The target was L-dopachrome isomerase from Hydra vulgaris.

Target sequence: MPCLRIETNVSKESFNQEKMANELLEAIAKSMGKPIEYCMVVIVPDTLIFTGVDKTGKLPSVNASLMSIGCLGLKENKKLVAVLYPIIQKYLGVNEGLCYIQFKDVPSKDLSYKNMTFHDILG

Starting nanobody, numbered sequentially along the chain: QVQLVESGGALVQPGGSLRLSCAASGFTVRIYLMRWYRQAPGKEREWVAGMLPTTGSTSYEDSVKGRFTISRDDARNTVYLQMNSLKPEDTAVYYCNVKTVKSYWGQGTQVTVSS

All structures and binding effects described here were predicted by computer, not measured.

## Variant 1: T100->V

The binder's T100, in CDR3, only grazed the target's V10, P60 and L92. The T100->V variant was predicted to bind far less tightly than the starting design. No reliable pose emerged. Valine is about threonine's size, so the missing hydroxyl may have mattered to the loop's shape.

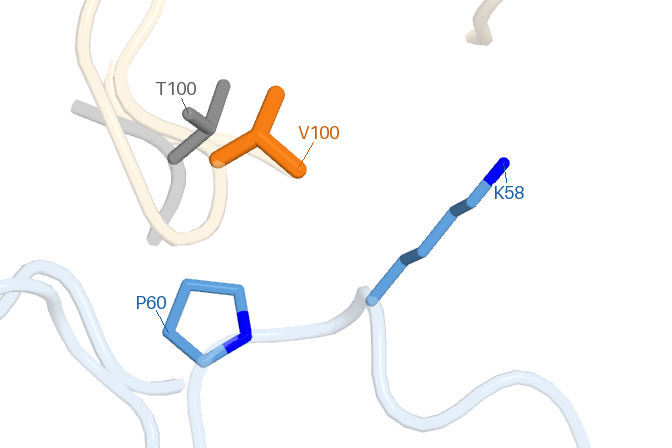
T100->V near the target's K58 and P60, with the old side chain gray, the new one orange and target residues blue. Dashes in these pictures mark polar contacts in a single prediction; the description keeps to bonds found in a majority of the models.

## Variant 2: I31->T/L33->M/S103->A

In the binder's CDR1, I31 brushed the target's L59 and L33 rested on G93, while S103 in CDR3 lay against S14. The prediction for I31->T/L33->M/S103->A was reduced binding. The complex could not be modelled with confidence, and no single mutation could be blamed.

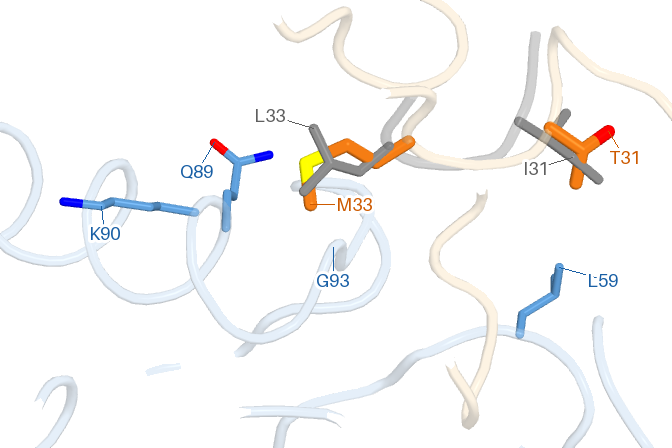
L33->M and I31->T with the target's L59, Q89, K90 and G93.

## Variant 3: L52->V

The binder's L52, in CDR2, sat against Q89 on a target helix. Introduced into the starting design, L52->V lowered the computed affinity. Without a dependable pose, the cause remained unclear.

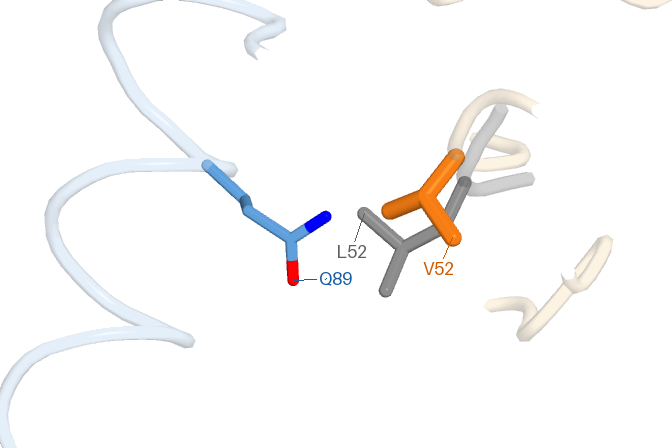
L52->V beside the target's Q89.

## Variant 4: I31->L/Y32->F/V101->I

The binder's I31 skimmed the target's L59, and Y32 covered L59 and P60. V101 touched N9, V10 and P60, its backbone hydrogen-bonding to S11 and S14. The I31->L/Y32->F/V101->I variant was predicted to bind more tightly and became the current lead.

L31 now packed against L59, and F32 kept the tyrosine's contacts. I101 held its backbone bonds and traded P60 for K58, while the binder's S103 left S14. Fuller nonpolar coverage of this target loop probably helped, though the three mutations shared the credit.

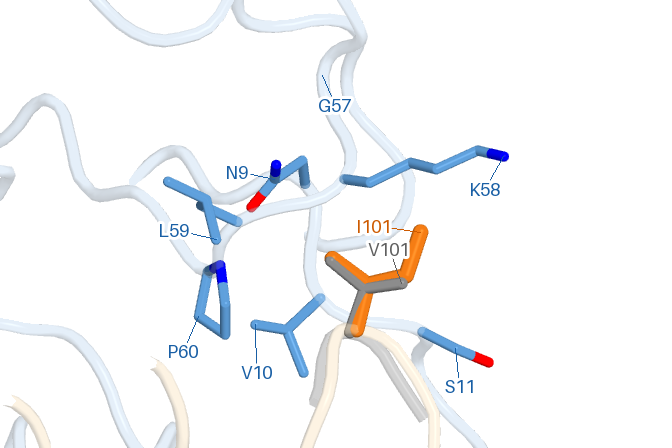
V101->I among the target's N9, V10, S11, G57, K58, L59 and P60.

## Variant 5: L52->Q/T54->S/K102->H

The binder's L52 leaned on the target's Q89, T54 hydrogen-bonded to N95, and K102 grazed S11 and S14. L52->Q/T54->S/K102->H did little to predicted binding, so the current lead stayed.

Q52 only brushed Q89 and V94, and H102 remained peripheral. S54 preserved the bond to N95, presumably because serine also carries a hydroxyl.

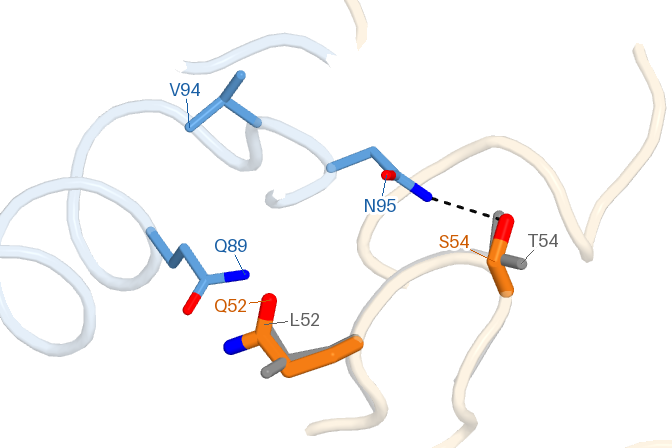
L52->Q and T54->S near the target's Q89, V94 and N95.

## Variant 6: K99->L

In the binder's CDR3, K99 hydrogen-bonded to the target's S14 and lay against S14 and L92. With K99->L, the modelled affinity improved, and the mutation was carried forward.

L99 nestled against V10 and L92. The binder's S103 returned to S14 with a backbone hydrogen bond, while I101 lost its own bond there and its packing on V10. Leucine likely suited these greasy neighbours better than a charge, which is costly to shield from water.

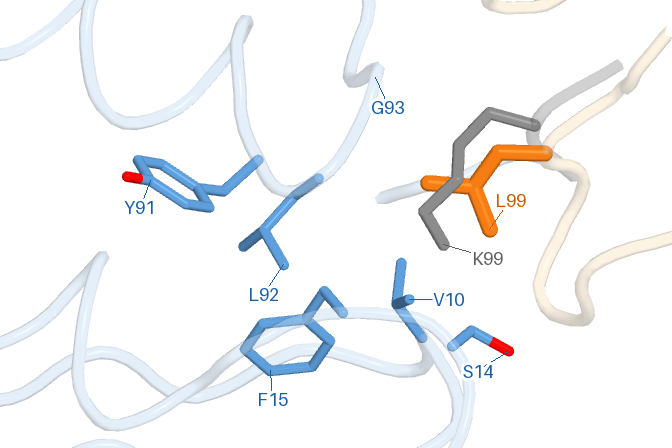
K99->L among the target's V10, S14, F15, Y91, L92 and G93.

## Variant 7: T100->R

The binder's T100 had only glancing contact with the target's V10 and P60. The T100->R complex was predicted to be weaker than the current lead's.

Arginine touched those residues just as lightly. Elsewhere, the binder's R35 gained a hydrogen bond to the S14 backbone and T54 lost its bond to N95. As with valine, the cost may have come from disturbing CDR3.

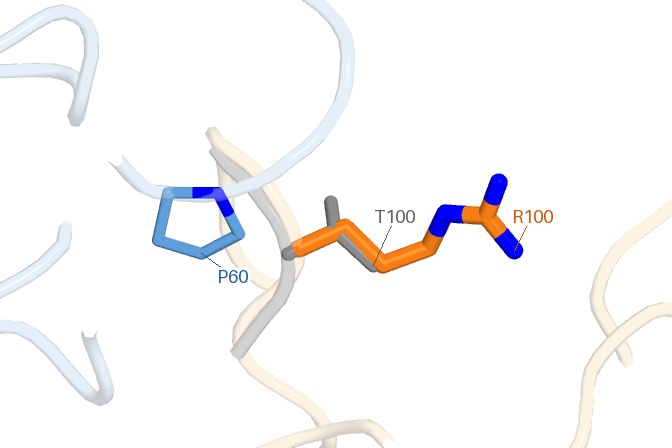
T100->R near the target's P60.

## Variant 8: P53->S

The binder's P53, in CDR2, rested on the target's G93 and N95. For P53->S, the models pointed to reduced binding.

Serine hardly reached either residue, and neighbouring T54 lost its bond to N95. Proline's ring probably provided both a snug surface and a rigid turn.

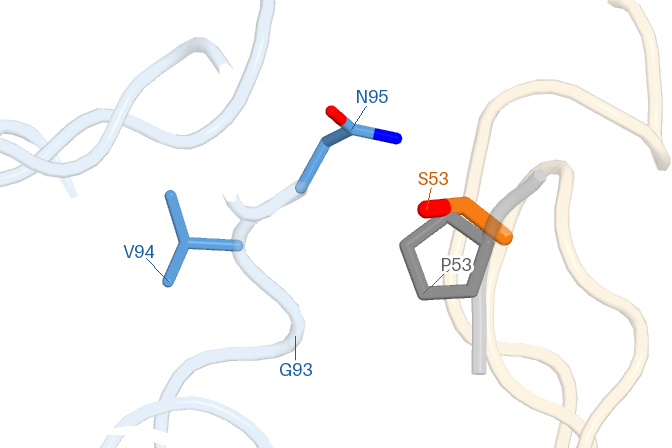
P53->S beside the target's G93, V94 and N95.

## Variant 9: F32->W

The binder's F32 lay across the target's L59 and P60. Placing F32->W in the binder raised its predicted affinity, making this the current lead.

Tryptophan covered the same pair, and its broader ring plausibly fitted them better. The binder's R35 also bonded to the S14 backbone, and its framework W47 and CDR2 S59 met the target's K90. T54 let go of N95, so that bond appeared dispensable.

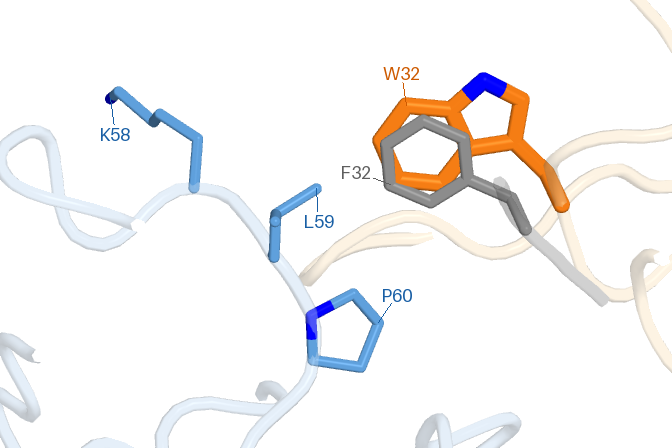
F32->W with the target's K58, L59 and P60.

## Variant 10: L33->A/L52->N/I101->V

The binder's L33 sat on the target's G93 and L52 on Q89, while I101 touched N9 and K58 and made backbone bonds with S11. The L33->A/L52->N/I101->V variant was expected to bind far less tightly than the current lead.

No trustworthy pose was found. Each mutation removed nonpolar surface, a likely cause, but their effects could not be separated.

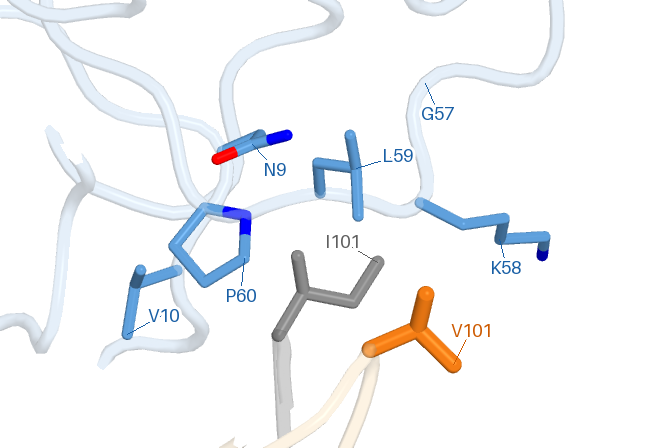
I101->V, laid onto the earlier design's pose, near the target's N9, V10, G57, K58, L59 and P60.

## Variant 11: S57->K

The binder's S57, in CDR2, had no lasting contact with the target. S57->K left predicted binding about the same and was not kept. The lysine just reached the target's P86 and probably stayed mostly in water.

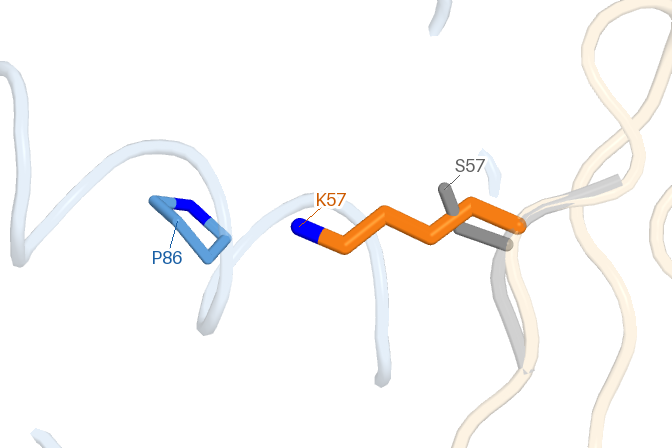
S57->K near the target's P86.

## Variant 12: L52->V

The binder's L52 still rested against the target's Q89, now in a design with mutations in CDR1 and CDR3. Here L52->V improved the computed affinity, and it joined the current lead.

Valine kept the Q89 contact, and the binder's P53 settled onto G93. The same mutation had hurt the starting design, so perhaps a shorter side chain let CDR2 sit closer only once the other loops had changed.

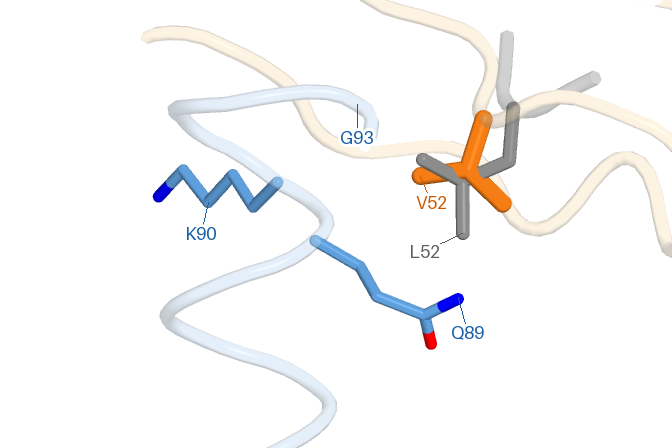
L52->V with the target's Q89, K90 and G93.

## Variant 13: P53->Q

The binder's P53 now packed against the target's G93. The P53->Q variant was predicted to bind much more weakly than the current lead, and it yielded no convincing pose. With both a small and a long polar replacement faring badly, proline's compact, rigid ring seemed to be what counted.

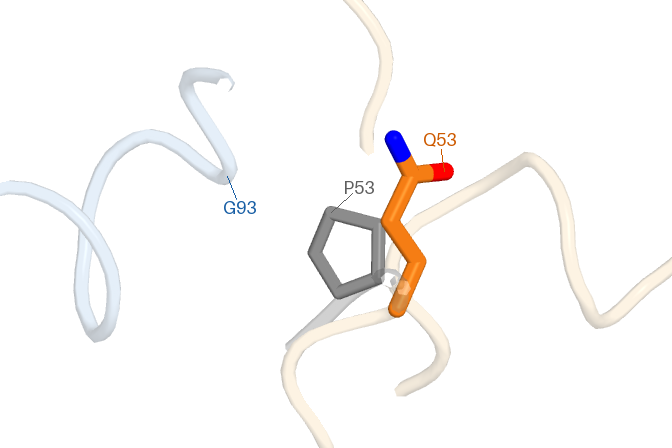
P53->Q, laid onto the earlier design's pose, beside the target's G93.

## Variant 14: S59->E

The binder's S59 lay against the target's K90. The forecast for S59->E was a large drop in binding.

Glutamate still touched K90 but formed no salt bridge, despite the opposite charges. The contacts did not explain the loss, though partly burying an unpaired charge could have contributed.

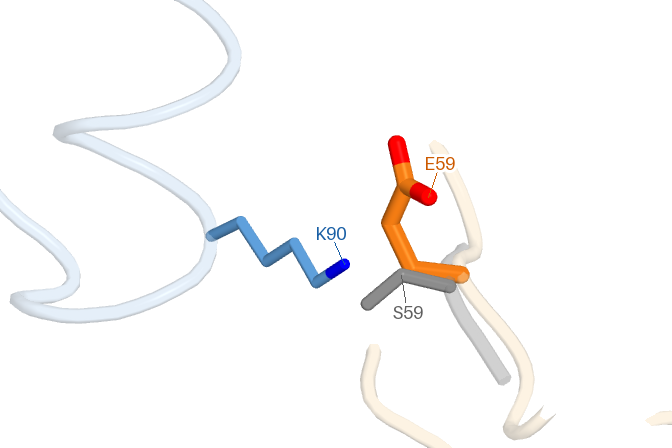
The binder's S59->E beside the target's K90.

## Variant 15: W32->Q

The binder's W32 covered the target's L59 and P60. With W32->Q, the predicted affinity fell. Glutamine made no stable contact, probably because a flexible polar chain offered little to this nonpolar patch.

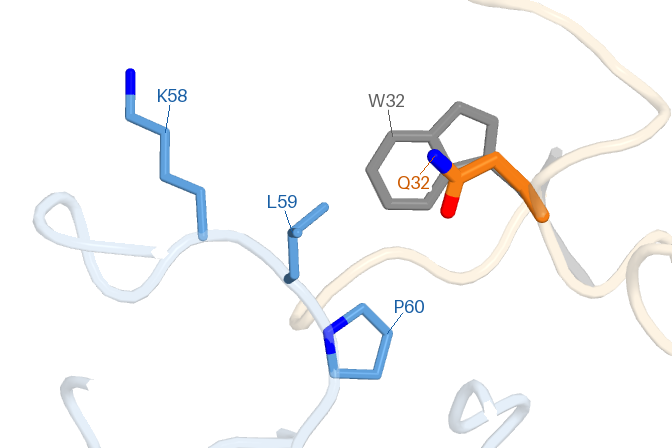
W32->Q near the target's K58, L59 and P60.

## Variant 16: W32->L

W32->L put an aliphatic side chain in place of the binder's ring over the target's L59 and P60. This variant was modelled as binding less tightly than the current lead.

Leucine also failed to hold contact. Tyrosine, phenylalanine and tryptophan had all reached the patch, suggesting that it took a broad, flat ring and not just hydrophobicity.

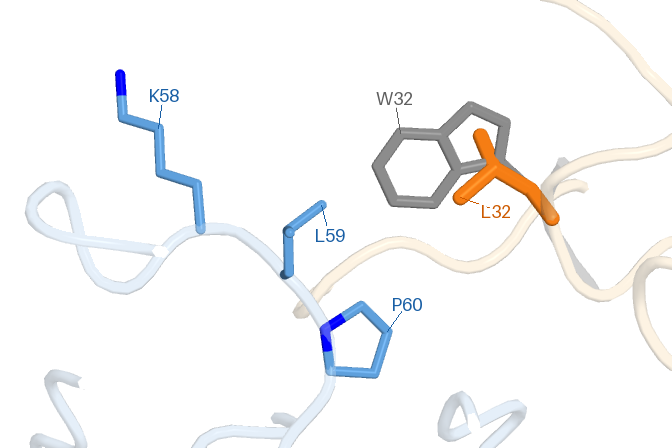
W32->L near the target's K58, L59 and P60.

## Variant 17: L33->S

The binder's L33 rested on the target's G93. L33->S was predicted to reduce binding sharply.

Serine still touched G93, and the binder's S103 gained contact with S14, but R35 lost its bond to S14 and the binder's S59 left K90. Glycine leaves the target's backbone exposed, and leucine's bulk there may have braced the surrounding interface.

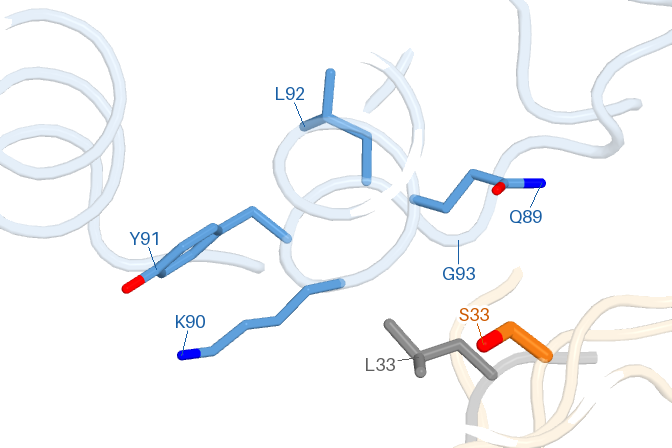
L33->S with the target's Q89, K90, Y91, L92 and G93.

## Variant 18: R35->S

The binder's R35, at the end of CDR1, hydrogen-bonded to the backbone of the target's S14. Introducing R35->S cut the computed affinity severely, and no credible pose remained. Serine was presumably too short to make that bond or fill the space arginine left.

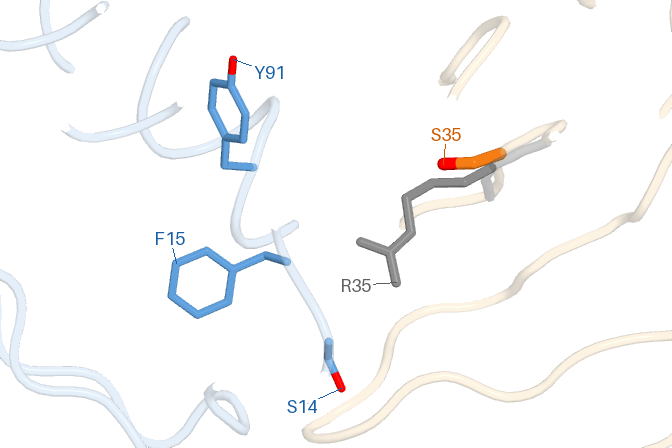
R35->S near the target's S14, F15 and Y91.

## What this target wants

The best design was variant 12, carrying I31->L/Y32->W/L52->V/K99->L/V101->I. It had a confidently modelled interface and was predicted to bind far better than the start.

Final sequence: QVQLVESGGALVQPGGSLRLSCAASGFTVRLWLMRWYRQAPGKEREWVAGMVPTTGSTSYEDSVKGRFTISRDDARNTVYLQMNSLKPEDTAVYYCNVLTIKSYWGQGTQVTVSS

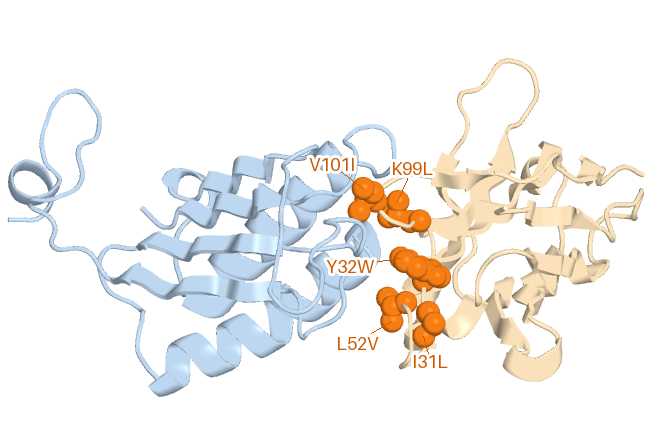
The final complex, with the target pale blue, the binder pale orange and side chains that differ from the start as orange spheres.

The predictions favored an aromatic ring at binder position 32, ideally tryptophan, over the target's L59 and P60. In CDR3, they favored leucine over lysine at 99, against V10 and L92. The binder's I101 lay against N9 and K58 and paired its backbone with S11, though its benefit, like that of L31, was never isolated.

Around the target's G93, the models preferred the binder's L33 and P53. Valine at 52 suited Q89, but only in the later design. The binder's long R35 reached the S14 backbone, while W47 and a small, neutral S59 met K90.

The predictions argued against smaller nonaromatic residues at binder position 32, serine at 33 or 35, polar replacements for P53, and glutamate at 59. They also favored keeping T100, which mattered despite hardly touching the target.